Designing a nanobody against Altibacter arginyl-tRNA synthetase

Target, arginyl-tRNA synthetase from Altibacter (possibly a single domain): MILNVSYNNKAITKQIDEELGKPFTLKERIKQQGIGSPRLVITDCSLHLHNLLILDSNRNVCNIELRPKGIIVGFRSLLESYALVIPFYKLVLYKGKAEEYSVYRDDYYVKVLARSKDTAIHAFMLKVLNAKAKALPTRLEDP

Starting nanobody, numbered sequentially rather than by an antibody scheme: QVQLQESGGGLVQAGGSLRLSCAASGNIFILDFGGWYRQAPGKEREFVAAILGEDIEIYADSVKGRFTISRDNAKNTVYLQMNSLKPEDTAVYYCASFSKGYWGQGTQVTVSS

Predicted complex (target, then binder):
């Protein structure tokens, strides 16, 4: 689900807060040593994101923000800001042999460059995985 | 559904070594984000080590230089080699597959003086 977040629309903010929880407080952000990723270079994405990004030929970049119940993948096109909203229960984060991370919500996805030396990116992705693990129930469901 | 099974815990003297194993079983096995956590009595679960993809190793500062995470793709197993163990390392150790959101039941590690 991609939302236009350029204009501080209260209904959009409420929708995001209901799905992902409210933004972390300043104390919580300091305790976590930040809640945002470095700038991420997009290497591939699903069609809906592609159609927005192709309108702005300057660069394909995004960032990821952590929320109590999920993440926001933020990107810009033509001076407008967009958010791909991903609750932890729908988040699939994948890292194979390629130097990239793949981030999915259903049919929406983005793949971002992550070379071995990009230690800040790897640390942030681990922070996402830790947050997802903490947000899940302590018991694991068996079949 | 995939189940994770830890093994290799036990009682060991300070300065000793243990090797933990985490094997996945079931129809589908993915260890792209295999990781280890630990929880001592009365404390929050804390991160120990993770291996992301094939070669990205991340360690908590408290274990750097003493612990080594590795994986054997042929056996669908992630290992945690623990050297120079300290009493502070005493905890239940859990493995996780973060890409699938599965956790193991835990294995007890006790380090005596």
């Amino acid at each position: 689900m991609i939302l236009n977040v350029s204009y501080n629309n209260k209904a959009i903010t409420k929708q995001i807060d209901e799905e992902l929880g409210k933004p972390f407080t300043l104390k919580e952000r300091i305790k976590q040593q930040g809640i945002g990723s470095p700038r991420l270079v997009i290497t591939d994405c699903s069609l809906h994101l592609h159609n927005l990004l192709i309108l702005d030929s300057n660069r394909n970049v995004c960032n990821i923000e952590l929320r109590p119940k999920g993440i926001i993948v933020g990107f810009r096109s033509l001076l407008e800001s967009y958010a791909l909203v991903i609750p932890f229960y729908k988040l699939v984060l994948y890292k194979g042999k390629a130097e990239e991370y793949s981030v999915y919500r259903d049919d929406y996805y983005v793949k971002v460059l992550a070379r071995s030396k990009d230690t800040a990116i790897h640390a942030f992705m681990l922070k996402v995985l830790n947050a997802k693990a903490k947000a899940l129930p302590t018991r694991l469901e068996d079949p | 559904q995939v189940q994770l099974q830890e093994s290799g815990g036990g009682l060991v003297q300070a300065g000793g070594s243990l090797r933990l194993s985490c094997a996945a079983s079931g129809n589908i096995f993915i260890l792209d984000f295999g990781g280890w956590y630990r929880q001592a009595p009365g404390k929050e679960r804390e991160f120990v080590a993770a291996i992301l993809g094939e070669d990205i190793e991340i360690y908590a500062d408290s274990v750097k230089g003493r612990f080594t995470i590795s994986r054997d793709n042929a056996k669908n197993t992630v290992y945690l080699q623990m050297n120079s163990l300290k009493p502070e390392d005493t905890a239940v150790y859990y493995c996780a597959s973060f890409s699938k959101g599965y956790w193991g039941q835990g294995t007890q590690v006790t380090v005596s003086s």

All structures and binding outcomes here are computed predictions, with no experimental measurements behind them.

Trial 1. Q: Suppose the binder carries Phe29Leu and Asp32Asn in CDR1 and Leu52Phe in CDR2. Phe29 has no steady contact, Asp32 rests on target Tyr94 and Lys95, and Leu52 only grazes target Lys95, Tyr101, His122 and Leu129. Is it predicted to become a poorer binder?

A: No, a better one, and it becomes the working design. Leu29 and Asn32 lie against target Tyr94, and Asn32 hydrogen-bonds to the Lys95 backbone. Phe52 reaches target Tyr101, Met125, Leu126 and Leu129. Its ring probably fills a hydrophobic space between strand and helix, though no replacement is tested alone.

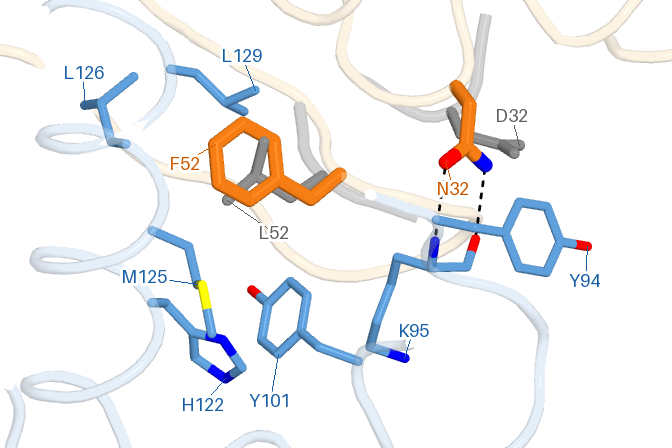
Leu52Phe and Asp32Asn near target Tyr94, Lys95, Tyr101 and Leu129, with old side chains gray, new ones orange and target residues blue. Here and below, any dashes link polar atoms that lie close in one sampled model; the text counts only contacts that most of the models share.

Trial 2. Q: Binder Phe52 sits against target Tyr101, Met125, Leu126 and Leu129, while Gly101 in CDR3 brushes target Ala133. True or false: Phe52Glu with Gly101Val strengthens predicted binding.

A: False; it gets far weaker. No reliable pose emerges. Burying a carboxylate among hydrophobic side chains is a likely cost, although the valine may contribute.

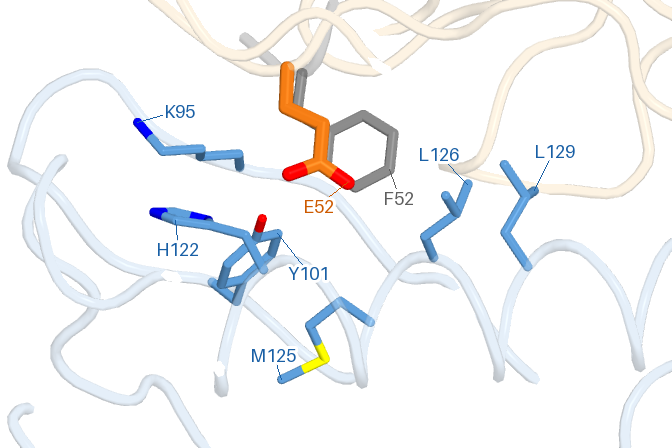
Phe52Glu beside target Tyr101, Met125, Leu126 and Leu129.

Trial 3. Q: Binder Phe33 in CDR1 touches target Leu93, Tyr94, Lys95, Tyr101 and Leu129, sharing Tyr101 and Leu129 with Phe52. How is predicted binding affected by Phe33Trp with Phe52Gln?

A: Negatively, by a wide margin. The binder cannot be placed with confidence. Tryptophan may crowd the patch, and polar glutamine is probably a poor substitute for a hydrophobic ring.

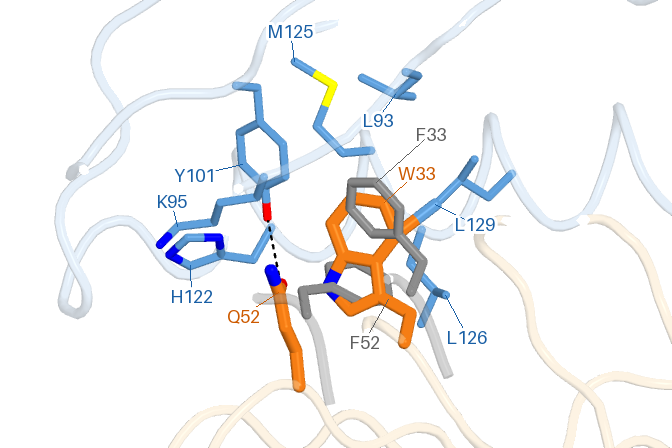
Phe33Trp and Phe52Gln near target Leu93, Tyr101 and Leu129.

Trial 4. Q: Suppose Asn32Asp and Gly53Asp are present. Binder Asn32 contacts target Tyr94 and hydrogen-bonds to the Lys95 backbone, while Gly53 in CDR2 skims Lys95. Is the binder expected to be poorer?

A: Yes, much poorer, with no dependable pose. Aspartate lacks the amide hydrogen-bond donor of asparagine, but the starting design docks with Asp32. Suspicion therefore falls more on position 53, which may need glycine's small size or backbone freedom.

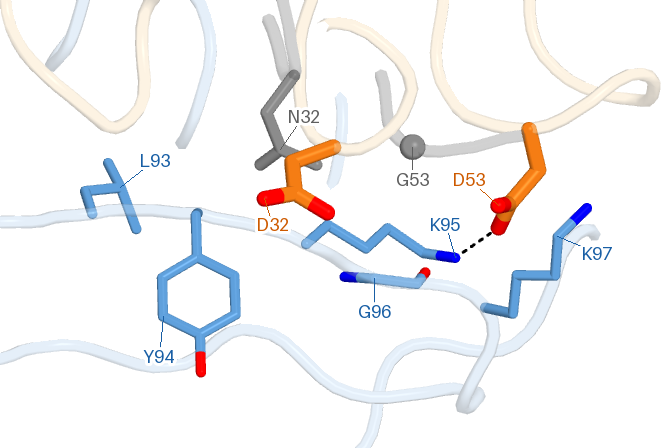
Asn32Asp and Gly53Asp beside target Tyr94, Lys95, Gly96 and Lys97.

Trial 5. Q: Binder Phe33 spans the target's Leu93 strand and Leu129, and Phe98 in CDR3 leans on target Leu126 and Leu129. True or false: Phe33Arg with Phe98Tyr strengthens modelled binding.

A: False; it weakens sharply, and the pose becomes uncertain. Arginine would bring positive charge into a hydrophobic patch beside target Lys95, a plausible penalty that cannot be separated from the effect of the added hydroxyl at 98.

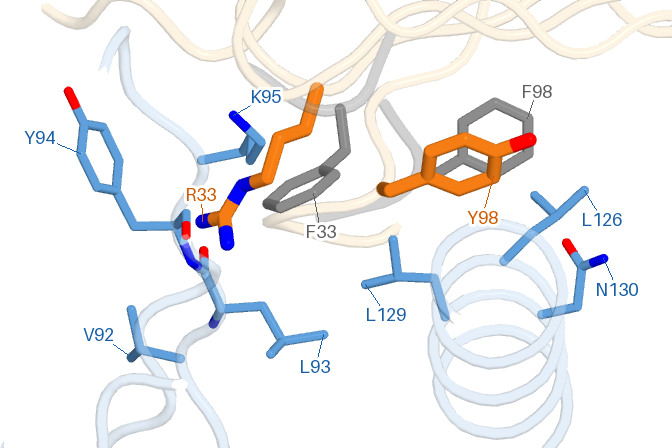
Phe33Arg and Phe98Tyr, laid onto the earlier design's pose, near target Leu93, Lys95, Leu129 and Asn130.

Trial 6. Q: In CDR2, Phe52 covers target Tyr101 and the neighbouring helix, Ile56 meets target Ser116 and His122, and Ile58 meets His122 and Leu126. How is computed binding affected by Phe52Tyr, Ile56Leu and Ile58Ala?

A: Very negatively. No convincing complex forms. The tyrosine hydroxyl may lack a partner, leucine reshapes a contact, and alanine probably leaves a gap over the helix. Any of these could be responsible.

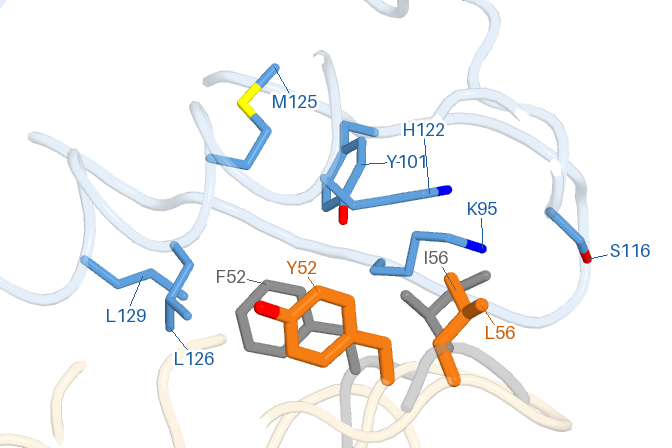
Phe52Tyr and Ile56Leu near target Tyr101, Ser116, His122 and Leu126.

Trial 7. Q: Suppose Ile58Phe and Phe98Val are present. Binder Ile58 lies on target His122 and Leu126, and Phe98 on Leu126 and Leu129. Does the prediction show a poorer binder?

A: Yes, a poorer one. Phe58 adds target Ala123, but Val98 reaches only Leu129, and binder Ile56 loses target Ser116. The larger ring may nudge CDR2 aside, or valine may be too short to cover the helix well.

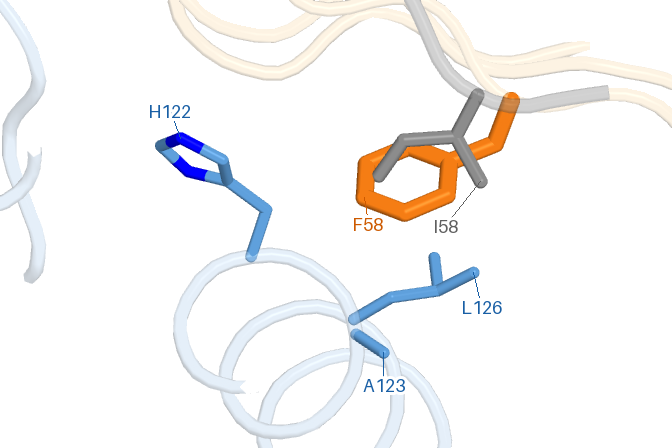
Ile58Phe beside target His122, Ala123 and Leu126.

Trial 8. Q: In CDR3, Lys100 makes only glancing contact with target Leu136, as Gly101 does with target Ala133. True or false: Lys100Glu with Gly101Leu strengthens predicted binding.

A: True, it improves, and this becomes the working design. Leu101 settles against target Lys132 and Leu136, while Glu100 just brushes target Val92. The pose shifts: binder Glu44 gains a salt bridge to target Lys134, Asp55 a hydrogen bond to target Ser116, and Trp103 a contact with target Ala133. Binder Leu29 and Asn32 lose their hold on the strand. New hydrophobic cover at the helix end may help, as may removing a positive charge near a lysine-rich surface.

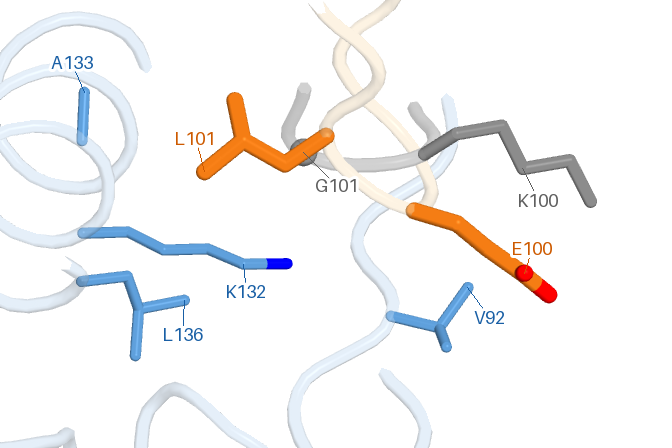
Gly101Leu and Lys100Glu near target Val92, Lys132, Ala133 and Leu136, with the old binder laid onto the new pose.

Trial 9. Q: Binder Phe33 still bridges target Leu93 and Leu129, Gly53 grazes target Lys95 and Gly96, and Leu101 rests on target Lys132 and Leu136. How is expected binding affected by Phe33Gln, Gly53Asn and Leu101Gly?

A: Negatively, and severely; no pose can be trusted. Earlier designs dock with Gly101, so the polar side chain at 33 or the added bulk at 53 seems the likelier cause.

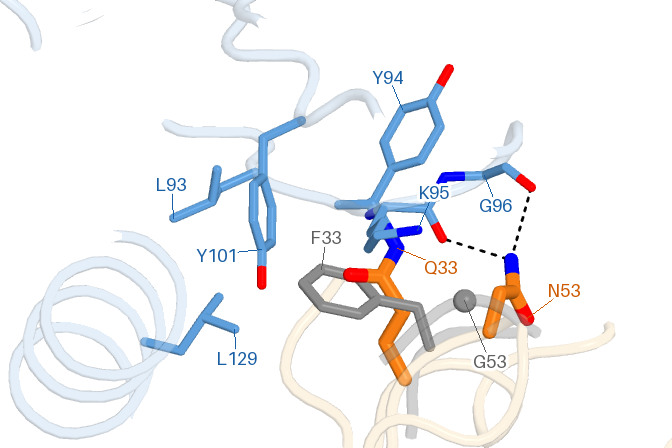
Phe33Gln and Gly53Asn near target Leu93, Lys95, Gly96 and Leu129.

Trial 10. Q: Suppose Phe33Glu and Leu101Trp are present, replacing the binder's ring against target Leu93, Tyr101 and Leu129 and its leucine against target Lys132 and Leu136. Is the modelled binder poorer?

A: Yes, far poorer, without a credible pose. Target Lys95 is close, but that is unlikely to repay the cost of burying glutamate between leucines. Tryptophan may also be too bulky at the helix end.

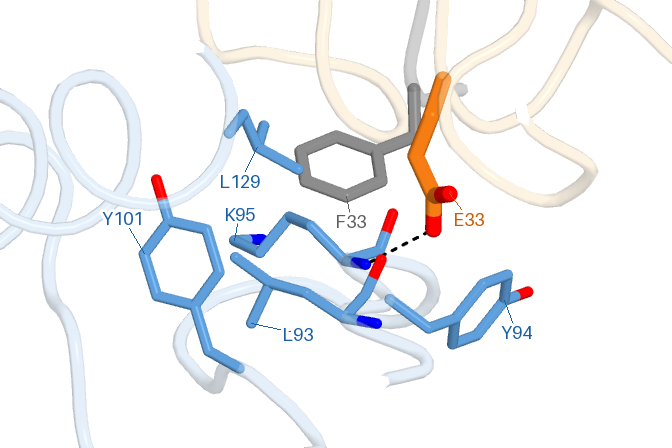
Phe33Glu among target Leu93, Tyr94, Lys95, Tyr101 and Leu129.

Trial 11. Q: In CDR3, Phe98 now contacts target Leu129, Ser99 hydrogen-bonds to the backbone of target Leu93, and Leu101 meets target Lys132 and Leu136. True or false: Phe98Tyr, Ser99Thr and Leu101Tyr strengthen predicted binding.

A: False; it gets much weaker. The pose shifts. Tyr98 contacts target Leu126 and Leu129 and hydrogen-bonds to Asn130, and binder Tyr101 lies on target Lys132 and Ala133. Binder Asn32 regains the strand and Ile58 regains target Leu126, but Thr99 has no steady contact, and the Glu44 salt bridge and Trp103 contact disappear. These mixed changes do not readily explain so large a drop.

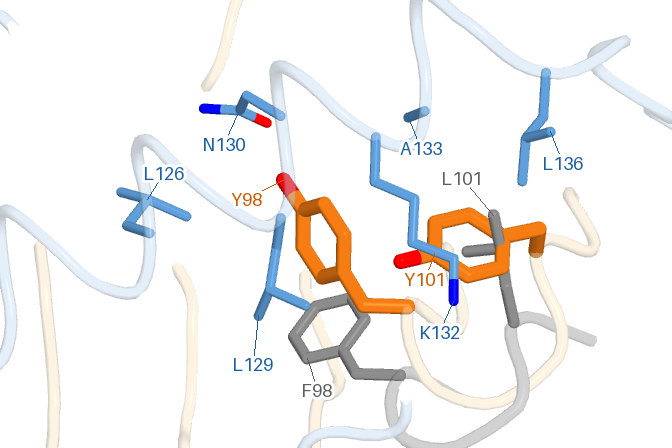
Leu101Tyr and Phe98Tyr near target Leu129, Asn130, Lys132 and Ala133.

Trial 12. Q: Binder Phe33 nestles among target Leu93, Tyr94, Lys95, Tyr101 and Leu129, and Ser99 bonds to the Leu93 backbone. How is computed binding affected by Phe33Tyr with Ser99Gly?

A: Strongly for the worse. The binder finds no well-defined position. The new hydroxyl at 33 may fit poorly in hydrophobic surroundings, while glycine could loosen CDR3.

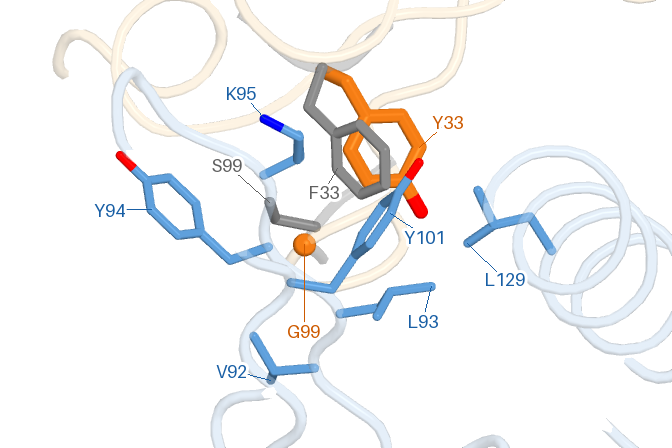
Phe33Tyr and Ser99Gly near target Val92, Leu93, Tyr101 and Leu129.

Trial 13. Q: Suppose Ser99Val and Leu101Met are present. Binder Ser99 hydrogen-bonds to the backbone of target Leu93, and Leu101 touches target Lys132 and Leu136. Is a poorer binder predicted?

A: No, it is about as good as before, and the working design stays unchanged. Val99 trades the hydrogen bond for contact with target Tyr94, and Met101 lies against target Lys132 and Ala133. The new packing may offset what is lost, which suggests the serine hydroxyl is not essential.

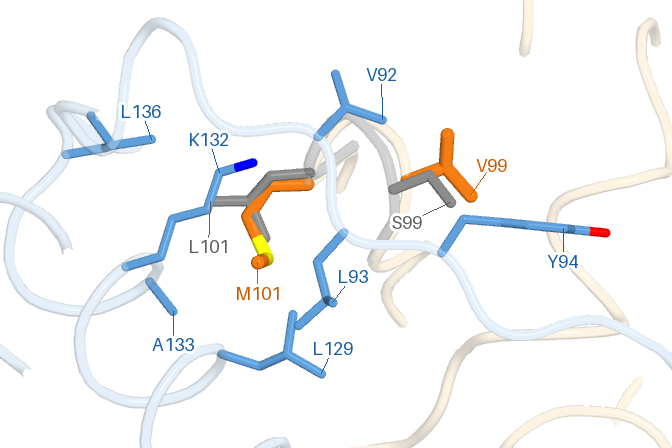
Leu101Met and Ser99Val near target Leu93, Tyr94, Lys132 and Ala133.

Trial 14. Q: Binder Phe33 and Phe52 both press on target Tyr101 and Leu129, with Gly53 just reaching target Lys95 and Gly96. True or false: Phe33Leu, Phe52His and Gly53Ala strengthen modelled binding.

A: False; it falls steeply, leaving no reliable pose. Leucine keeps position 33 hydrophobic, but histidine makes 52 more polar, and even a methyl group may be unwelcome at 53. Their individual effects remain unresolved.

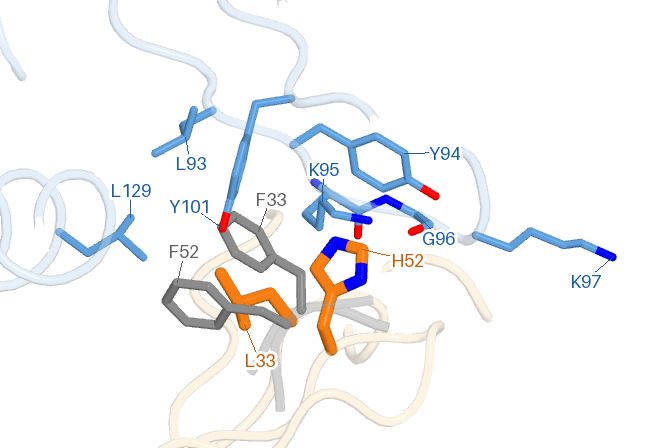
Phe52His and Phe33Leu, laid onto the earlier design's pose, near target Leu93, Lys95, Tyr101 and Leu129.

Trial 15. Q: Binder Phe33 contacts target Leu93 through Lys95, along with Tyr101 and Leu129, and Gly53 lightly touches Lys95 and Gly96. How is predicted binding affected by Phe33Ile with Gly53Asp?

A: Negatively, by a large amount. The docking is again uncertain. Isoleucine preserves hydrophobic character, whereas Asp53 also appears in the much weaker variant of trial 4, making it the stronger suspect despite the nearby target lysines.

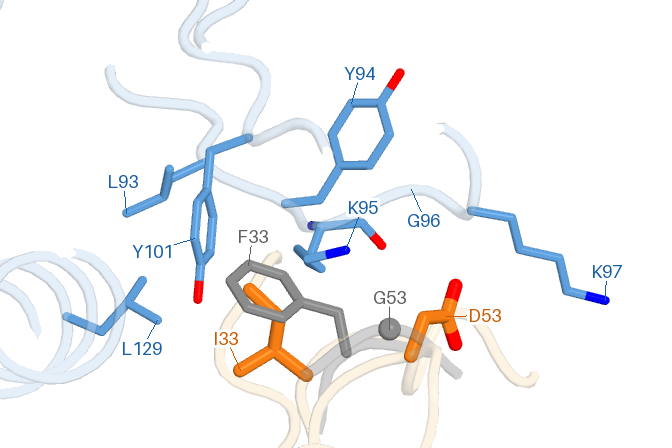
Phe33Ile and Gly53Asp near target Leu93, Lys95, Gly96 and Lys97.

Trial 16. Q: Suppose Phe33Ile and Phe98Leu are present. Binder Phe33 touches target Leu93, Tyr94, Lys95, Tyr101 and Leu129, and Phe98 also rests on Leu129. Is the binder expected to be poorer?

A: No, better, and it becomes the working design. Ile33 keeps target Leu93, Tyr94 and Leu129, and Leu98 keeps Leu129. Binder Asn32 recovers target Tyr94 and its hydrogen bond to the Lys95 backbone, and Phe52 gains Lys95, though the Glu44 salt bridge and Trp103 contact go. Smaller hydrophobic side chains may let the binder sit closer to the strand. The result further implicates Asp53 in trial 15, unless Ile33 depends on Leu98.

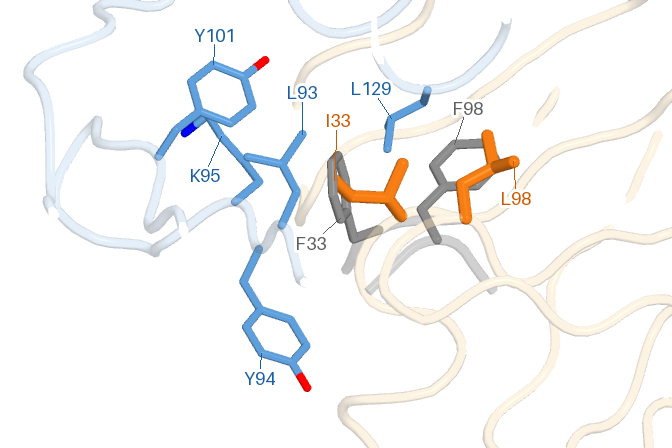
Phe33Ile and Phe98Leu near target Leu93, Tyr94 and Leu129.

Trial 17. Q: Binder Phe52 now contacts target Lys95, Tyr101, Leu126 and Leu129, while Gly53 grazes Lys95. True or false: Phe52Leu with Gly53His strengthens computed binding.

A: False; it gets far weaker. Leu52 retains only target Tyr101, and His53 lies against target Lys95 and Lys97. Binder Asp55 and Ile56 lose target Ser116, and Ser99 loses its main-chain hydrogen bond with target Leu93. Leucine probably underfills the space beside the helix, while histidine may push CDR2 outward.

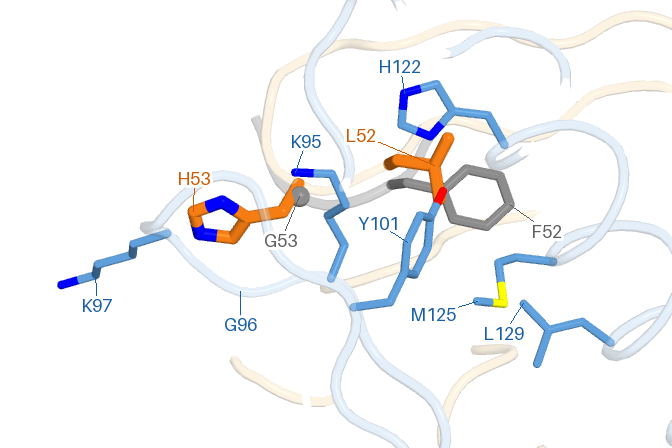
Phe52Leu and Gly53His near target Lys95, Lys97, Tyr101 and Leu129.

The best design overall comes from trial 16. It carries Phe29Leu, Asp32Asn, Phe33Ile, Leu52Phe, Phe98Leu, Lys100Glu and Gly101Leu, has a confidently modelled interface, and is predicted to bind far better than the starting nanobody.

Final sequence: QVQLQESGGGLVQAGGSLRLSCAASGNILILNIGGWYRQAPGKEREFVAAIFGEDIEIYADSVKGRFTISRDNAKNTVYLQMNSLKPEDTAVYYCASLSELYWGQGTQVTVSS

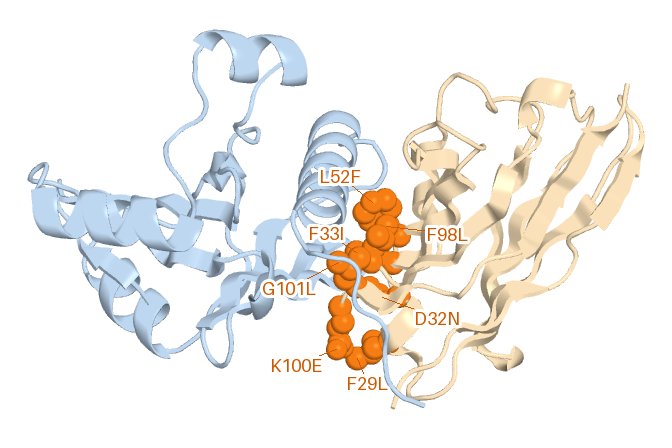
The whole final complex, with the target pale blue, the binder pale orange and side chains that differ from the start as orange spheres.

What does this target want from a binder? The predictions favor hydrophobic cover where its Leu93 strand and Tyr101 meet the helix bearing Leu126 and Leu129. Binder Ile33, Phe52 and Leu98 converge on target Leu129, while binder Phe47, Ile56 and Ile58 cover the helix around target His122 and Leu126. At the helix's far end, leucine at binder position 101 meets target Lys132, Ala133 and Leu136, and methionine appears tolerable there too.

Around this core, the favored design places polar groups where they have partners. Binder Asn32 and Ser99 hydrogen-bond to the backbone of target Lys95 and Leu93 respectively, Glu100 to target Tyr94, Asp55 to target Ser116, and framework Tyr37 to target Asn130. Binder Leu29 adds packing against target Tyr94.

The predictions favor keeping Phe52 and Gly53, and avoiding charged or polar side chains at binder positions 33 and 52, tyrosine at 98, and large aromatics at 101. Because every trial combines replacements, these preferences are inferences from the overall pattern, and none is established for a single replacement alone.